User: How does this antibody Fv sit on its target, a Knr4/Smi1-like domain-containing protein from Bacillota?

Target: MSFNLMSLQAMEKSKGYFQNRNALLTEFPEYFTDEDIEEMKDERIKPYLFNKKWIPFAEYCDSCFLMLDFDPAKEGKEGQIICYIHDPDEVIYAAESLTKLIEGIMEEIE

Starting design: VH: EVQLQQSGAELVKPGASVKLSCTASGFDIYDAYIHWVKQRPEQGLEWIGRIVAALGSIKYDPKFQGKATITADTSSNSAYLQLSSLTSEDTAVYYCSRKIGFEGLPYWGQGTLVTVSA VL: DIQMTQSPSSLSASLGGKVTITCKASQDVLLDLAWYQHKPGKGPRLLIHYASSLAPGIPSRFSGSGSGRDYSFSISNLEPEDIATYYCLQGIRGLTFGGGTKLEIK

In silico complex, binder last:
Amino acid sequence: MSFNLMSLQAMEKSKGYFQNRNALLTEFPEYFTDEDIEEMKDERIKPYLFNKKWIPFAEYCDSCFLMLDFDPAKEGKEGQIICYIHDPDEVIYAAESLTKLIEGIMEEIE
Amino acid sequence: EVQLQQSGAELVKPGASVKLSCTASGFDIYDAYIHWVKQRPEQGLEWIGRIVAALGSIKYDPKFQGKATITADTSSNSAYLQLSSLTSEDTAVYYCSRKIGFEGLPYWGQGTLVTVSA
Amino acid sequence: DIQMTQSPSSLSASLGGKVTITCKASQDVLLDLAWYQHKPGKGPRLLIHYASSLAPGIPSRFSGSGSGRDYSFSISNLEPEDIATYYCLQGIRGLTFGGGTKLEIK
Repeated sequence: MSFNLMSLQAMEKSKGYFQNRNALLTEFPEYFTDEDIEEMKDERIKPYLFNKKWIPFAEYCDSCFLMLDFDPAKEGKEGQIICYIHDPDEVIYAAESLTKLIEGIMEEIE
Repeated sequence: EVQLQQSGAELVKPGASVKLSCTASGFDIYDAYIHWVKQRPEQGLEWIGRIVAALGSIKYDPKFQGKATITADTSSNSAYLQLSSLTSEDTAVYYCSRKIGFEGLPYWGQGTLVTVSA
Repeated sequence: DIQMTQSPSSLSASLGGKVTITCKASQDVLLDLAWYQHKPGKGPRLLIHYASSLAPGIPSRFSGSGSGRDYSFSISNLEPEDIATYYCLQGIRGLTFGGGTKLEIK
């Protein structure tokens, strides 16, 4: 799957979606059951849907975002790469760093 | 230039199935979120589900589980909605639409009327 | 499931006037709230996305506001072309439309 790096202007726009507030998954019990939250759990990613310290830098598939995560959970690393997916909205782990993401892409290309 | 062209109206009998098409132009359906929406006569809009071919992901509103089947064919740049075991409750206009993340549903097909009549 | 309560269900107003429609969500929809215009025989038309942002090509006499669970949509300087049904939509997890508001111009 290919992605497109954002311009600075596109990054400012996309970052705006996350700047309104930090939003925990547990705040939305009508969306996310306890089972949904358990299935989504990743010890590297804090259980937010929106976090002000998530910085989009690339996009694919109708504004799915690759983001730098500057507020990781205990098992994660600052600057790790996470991915925002829509409908249902969720956040998943992609790589421990931009360097590792690029290395993984190069291995797929051969 | 982005357009969604839907197939023509259908008149079908109860108990049958129907398959509606939605053909994209100006973009590759493989990389798009394509949603299906139902509007019954003199009633509002209901979400049926969506497909994203690039993610291999299909999701349905629980009310349409078992009723609706959403597929896509990237070679024809088309998405499909199949409705099974048709009843009078399925008489409606069905829309396909492309959703852009947080920017809503800016692109809609013209709609396909399905009439279920004995 | 998210419930979207749209009010009023119908509205009548004069040309050049202003109307306001509201939607209340059963839970915070995080500004992921859009407004659509729907006319018979056509697909819906996006007017406002992300609570308050105008869609491309939409005149500024259309506006949206709100946060959390409570959202408003207004049309000022009403024109004959504004006769339509209007819907709100939440898009956070699945899509839920409001019940719609039919606008008539007297």

Model: All structures and binding outcomes here are computed predictions, not measurements. With each chain numbered sequentially, heavy-chain Phe102 nestles among target Tyr17, Phe50, Phe65, Tyr84 and His86. Heavy-chain Arg98, Lys99 and Glu103 pair with target Asp62, Asp87 and Lys13, respectively. The light chain covers target Phe28, Glu30 and Tyr31.

User: Relative to the start, does the mutant with heavy-chain A32H and F102S and light-chain L31N bind more tightly or loosely?

Model: Far more loosely, by prediction. No reliable pose emerges, so the new contacts are unknown. Serine probably cannot fill the target's aromatic pocket as phenylalanine does, though the other mutations may contribute.

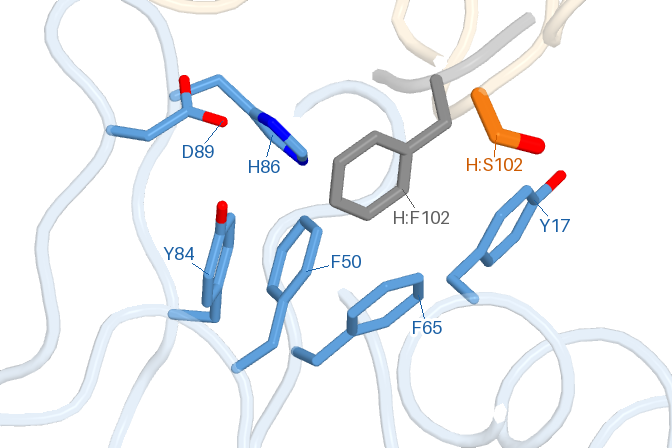
Heavy-chain F102S overlaid on the earlier pose, with the old side chain gray, the new orange, and target residues including Tyr17, Phe50 and Phe65 blue. Here and below, any dashes link polar atoms that lie close in one sampled model; the discussion ignores those that don't recur across predictions.

User: Briefly, what does heavy-chain G101I do to binding?

Model: A predicted improvement, making this the running best. Glycine offers only a backbone hydrogen bond to target Asp62. Isoleucine bonds through its backbone to target Ser63 and lies against Phe65, Tyr84 and His86, probably filling vacant space beside CDR-H3.

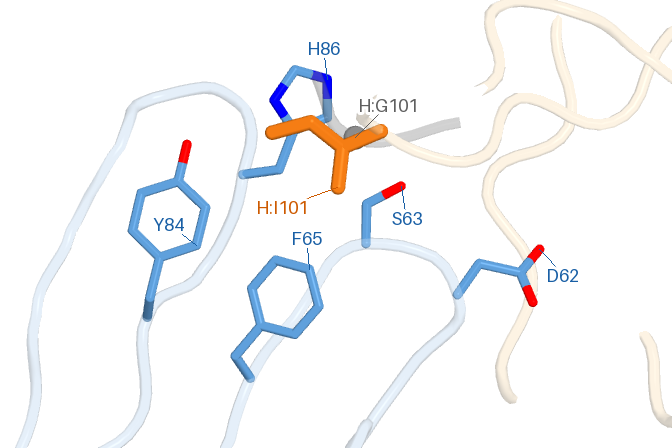
Heavy-chain G101I with target Asp62, Ser63, Phe65, Tyr84 and His86.

User: Tighter or looser after heavy-chain D31L, Y33R and K99E?

Model: Neither, really, in the model, so none is kept. The leucine reaches target Tyr60, the arginine adds a salt bridge to Asp87, and the glutamate bonds to His86 as lysine does. Several backbone hydrogen bonds disappear, perhaps cancelling the gains.

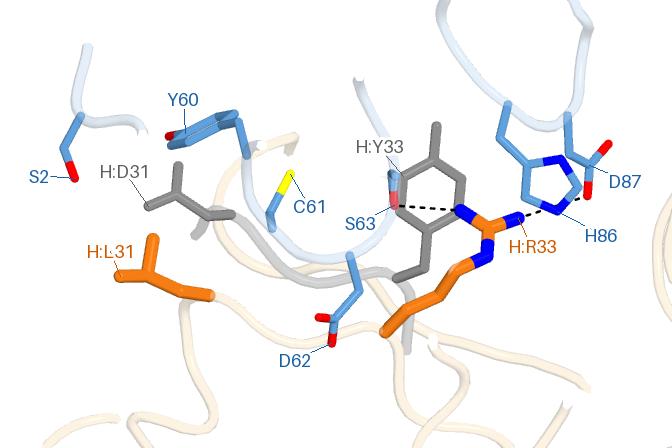
Heavy-chain Y33R and D31L with target Tyr60, Asp62 and Asp87.

User: Against the running best, is heavy-chain Y33R and K99E with light-chain L30Y tighter or looser?

Model: Predicted tighter, and all three carry forward. The pose shifts, and the arginine again pairs with target Asp87. Where the light-chain leucine touches target Phe50, tyrosine meets Phe28, Pro29 and Glu30, bonding to the Glu30 backbone. Comparison with the previous mutant points to this tyrosine, without strictly isolating it.

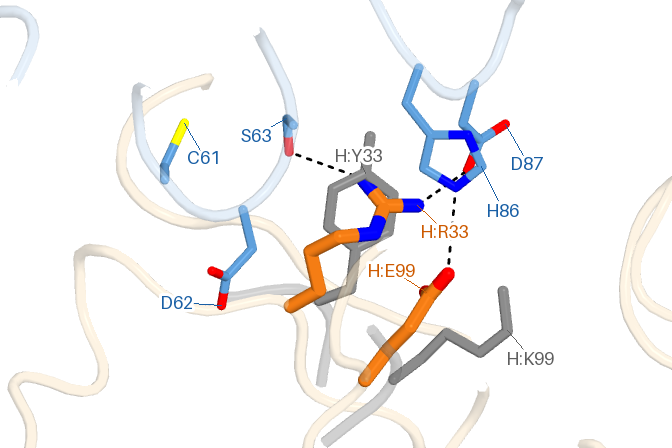
Heavy-chain Y33R and K99E with target Ser63, His86 and Asp87, the old binder overlaid on the new pose.

User: Sum up the effect of heavy-chain R33L and R98K with light-chain Y50W.

Model: A decline in computed binding. In a shifted pose, leucine touches target Ser63 but cannot reproduce arginine's hydrogen bond there or its bridge to Asp87, a plausible cost. Lysine preserves the bridge to target Asp62, while tryptophan trades Arg21 for Tyr17.

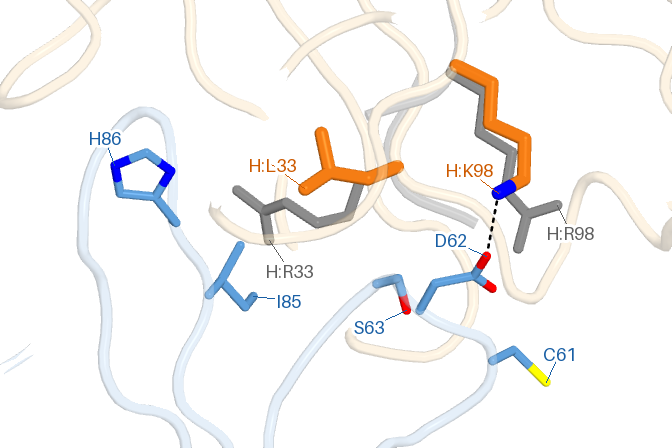
Heavy-chain R33L and R98K with target Asp62, Ser63 and His86, the old binder overlaid on the new pose.

User: Tighter or looser after heavy-chain D31L and P106A with light-chain D28R?

Model: Tighter, as modelled, and this becomes the running best. Arginine replaces a negative charge near target Glu30 and forms a salt bridge with it. Leucine adds target Tyr60 to the existing Cys61 contact, while heavy-chain position 106 has no lasting contact either way. No single mutation can take the credit.

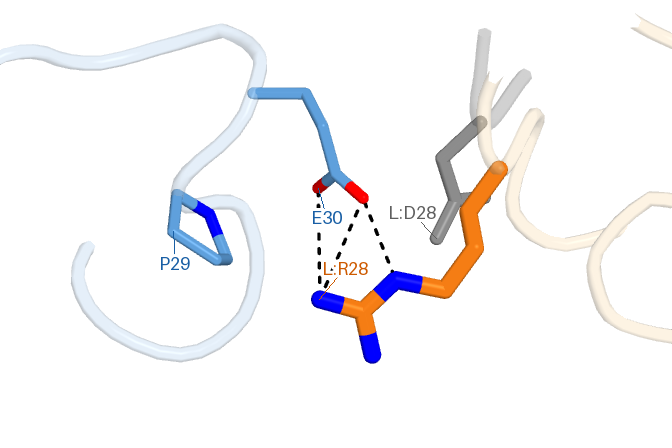
Light-chain D28R with target Pro29 and Glu30.

User: Compared with that, is heavy-chain L31K with light-chain Y30I and Y50F tighter or looser?

Model: Much looser, by prediction. Light-chain Tyr30 spans target Glu27, Phe28, Glu30 and Tyr31, whereas isoleucine reaches only Phe28. Lysine loses target Tyr60, and phenylalanine stays against Arg21. Thinner packing by both chains is the likely cause.

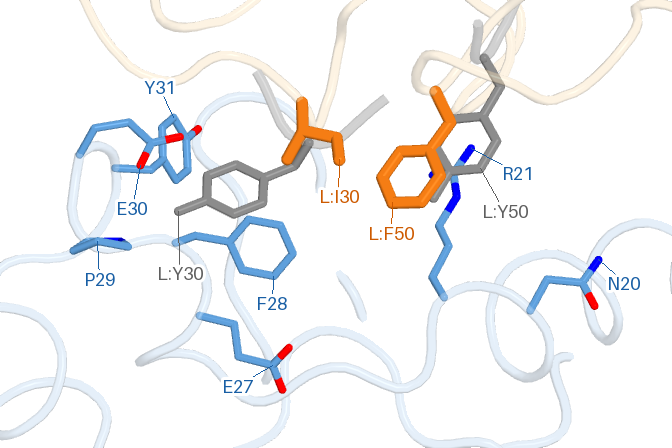
Light-chain Y30I and Y50F with target Arg21, Glu27, Phe28 and Glu30.

User: In short, what follows from light-chain Y30F alone?

Model: A predicted decline. Phenylalanine still covers the target from Glu27 to Tyr31, but the hydrogen bonds to Glu30 and the Glu27 backbone vanish. Since only the hydroxyl is removed, those bonds appear to matter beyond the ring's packing.

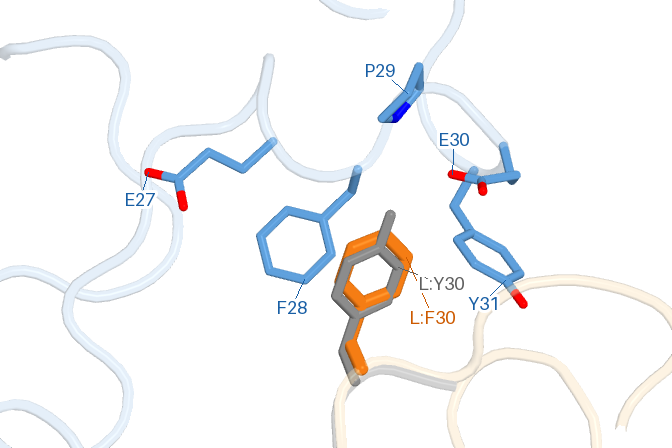
Light-chain Y30F with target Glu27 through Tyr31.

User: Tighter or looser after heavy-chain Y30H with light-chain Y50I and I92T?

Model: Far looser in the model. The new isoleucine gives up tyrosine's contact with target Arg21, histidine loses a glancing touch on Tyr60, and threonine retains Tyr31. Heavy-chain Arg33 and Glu99 also let go of target His86, so some damage may be indirect.

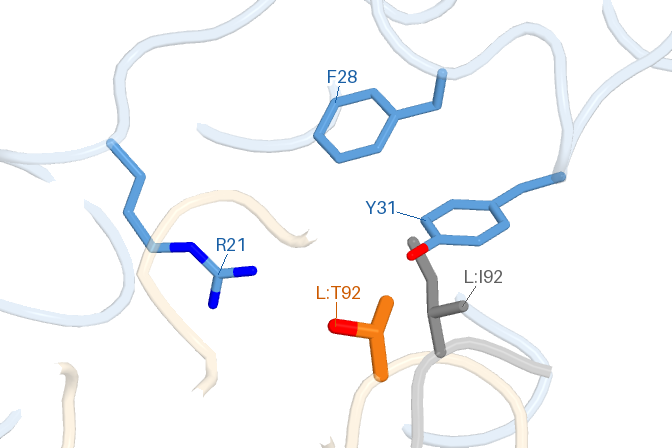
Light-chain I92T with target Arg21, Phe28 and Tyr31.

User: Does heavy-chain A54L with light-chain R28K and R93L bind more tightly or loosely than the running best?

Model: It is expected to bind much more loosely. Lysine keeps arginine's charge yet loses the bridge to target Glu30, and heavy-chain Leu54 loses target Cys61. Light-chain Leu93 gains hydrophobic contacts with target Phe28, Phe32 and Leu49, apparently too little to compensate.

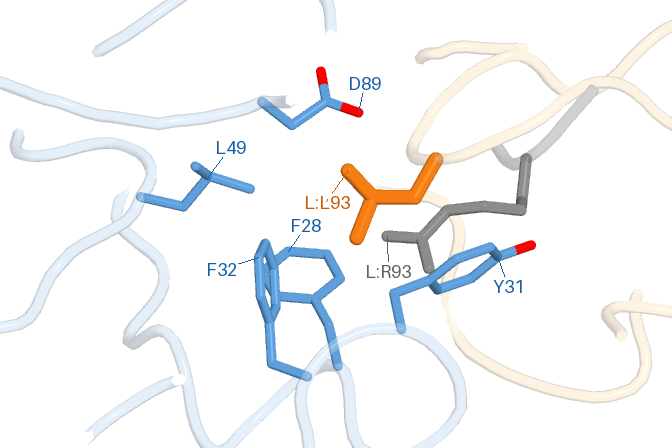
Light-chain R93L with target Phe28, Tyr31, Phe32, Leu49 and Asp89.

User: What is the short verdict on heavy-chain L31F and V52Y with light-chain Y50W?

Model: A large predicted decline. Phenylalanine loses target Tyr60, the new tyrosine exchanges Cys61 for hydrogen bonds to Ser63, and tryptophan keeps Arg21. Heavy-chain Ala54 also leaves target Tyr60 and Cys61, suggesting that the larger rings fit this patch poorly.

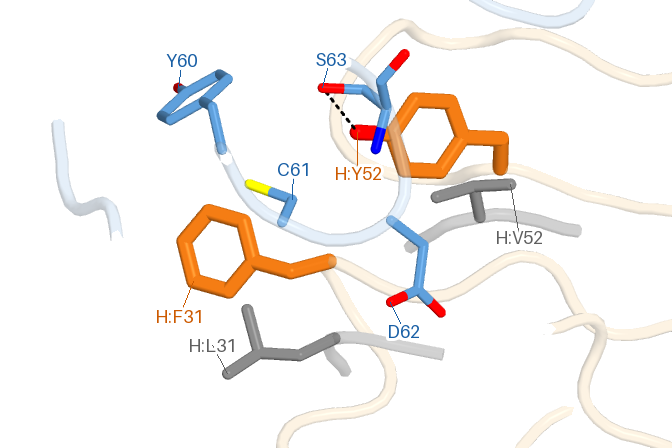
Heavy-chain L31F and V52Y with target Tyr60 through Ser63.

User: Tighter or looser after heavy-chain R33L, I101L and E103P?

Model: Computed binding is far looser. The pose moves, and heavy-chain positions 33 and 103 lose their salt bridges to target Asp87 and Lys13. Heavy-chain Leu101 keeps most of isoleucine's packing but loses target Asp62. The missing charge pairs plausibly weigh heavily.

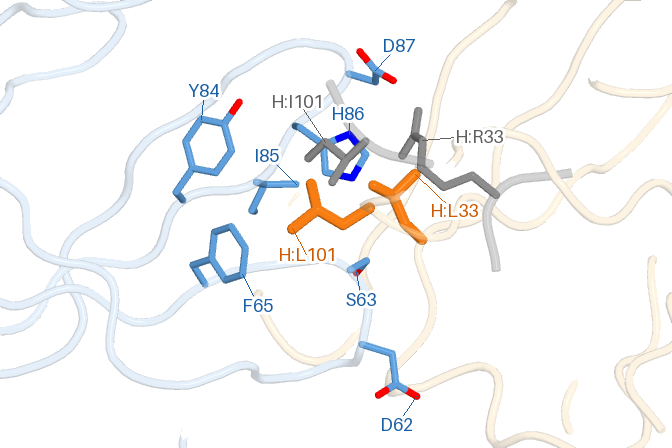
Heavy-chain I101L and R33L with target Asp62, Phe65, His86 and Asp87.

User: Next to the running best, is heavy-chain L31Y with light-chain Y30S and R93A tighter or looser?

Model: Predicted looser. The heavy-chain tyrosine holds target Tyr60 and Cys61 as leucine does. Serine, however, retains only target Phe28, and alanine loses arginine's hold on Tyr31. Both seem too short to cover that stretch.

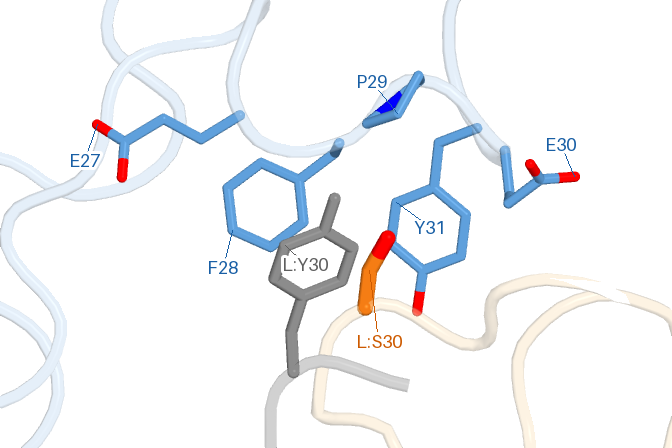
Light-chain Y30S with target Glu27 through Tyr31.

User: Describe in brief the effect of heavy-chain R50K, V52F and I101Y.

Model: A steep decline in modelled binding. Lysine keeps the bridge to target Asp87 but not the bond to its backbone, phenylalanine adds Ser63, and tyrosine bonds to Arg21 and Tyr84. Yet the pose shifts, and heavy-chain Leu31 and Ala54 leave target Tyr60, perhaps displaced by the added bulk.

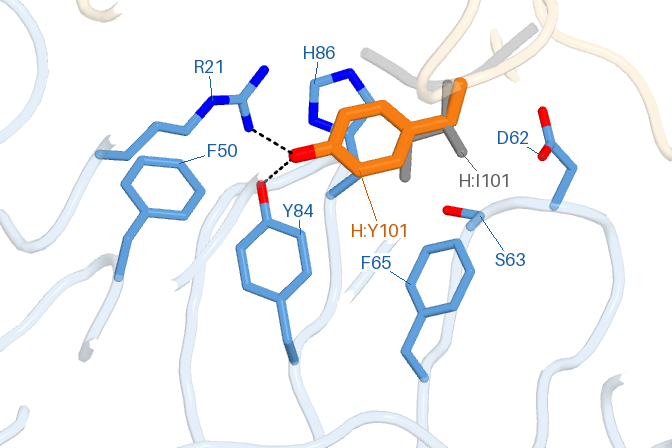
Heavy-chain I101Y with target Arg21, Phe65, Tyr84 and His86.

User: Tighter or looser after heavy-chain L31Y, V52I and E103L?

Model: Much looser, the prediction says. The first two mutations preserve their positions' contacts. Leucine forfeits glutamate's salt bridge to target Lys13 and hydrogen bond to Tyr17. As with the proline mutant, this suggests the target helix favors an acidic partner, though neither isolates the effect.

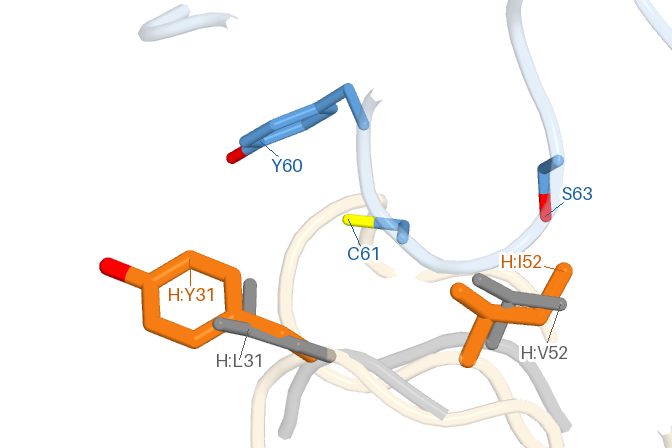
Heavy-chain L31Y and V52I with target Tyr60, Cys61 and Ser63.

User: Relative to the running best, is heavy-chain L55Y and I100V with light-chain I92L tighter or looser?

Model: Looser, as computed. Tyrosine trades target Cys61 for Ser63 and Cys64, valine loses a marginal contact with Asp62, and the light-chain leucine only grazes Tyr31. Heavy-chain Val52 and Ala54 also lose target Cys61, so poorer packing may be responsible.

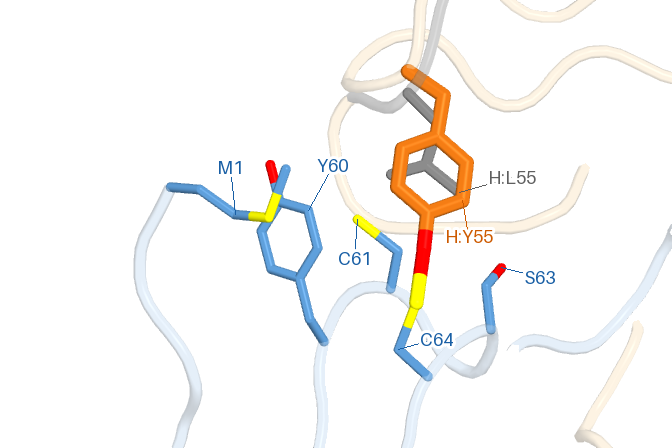
Heavy-chain L55Y with target Tyr60, Cys61, Ser63 and Cys64.

User: Which design is best overall?

Model: The one carrying heavy-chain D31L, Y33R, K99E, G101I and P106A with light-chain D28R and L30Y. It is predicted to bind far better than the start, with a confidently modelled interface.

Final design: VH: EVQLQQSGAELVKPGASVKLSCTASGFDIYLARIHWVKQRPEQGLEWIGRIVAALGSIKYDPKFQGKATITADTSSNSAYLQLSSLTSEDTAVYYCSREIIFEGLAYWGQGTLVTVSA VL: DIQMTQSPSSLSASLGGKVTITCKASQRVYLDLAWYQHKPGKGPRLLIHYASSLAPGIPSRFSGSGSGRDYSFSISNLEPEDIATYYCLQGIRGLTFGGGTKLEIK

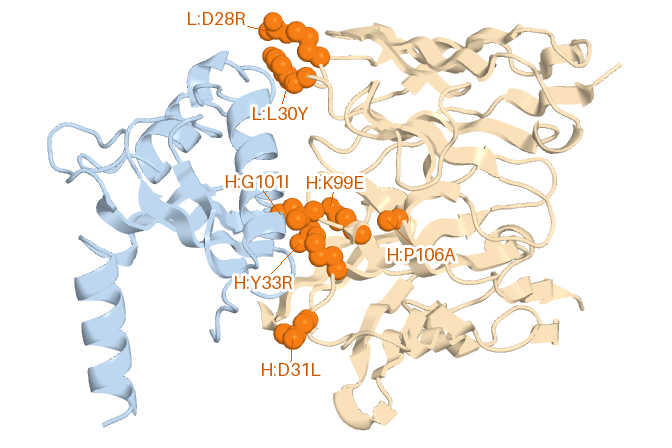
The final complex, with the target pale blue, the binder pale orange and mutated side chains as orange spheres.

User: What does this target want from a binder?

Model: The predictions favor heavy-chain Ile101 and Phe102 against the target's aromatic pocket, and light-chain Tyr30, hydroxyl included, along target Glu27 to Tyr31. They also favor complementary charges: heavy-chain Arg33, Arg50 and Lys59 around target Asp87, heavy-chain Glu103 at target Lys13, and light-chain Arg28 at target Glu30. Aliphatic side chains at heavy-chain positions 31, 52, 54 and 55 suit target Tyr60 and Cys61.

Only heavy-chain Ile101 and light-chain Tyr30 are supported by single mutations; the rest is inferred from contacts and combined changes. On that evidence, avoid shrinking the aromatic anchors, breaking the salt bridges, or crowding CDR-H2 with larger side chains.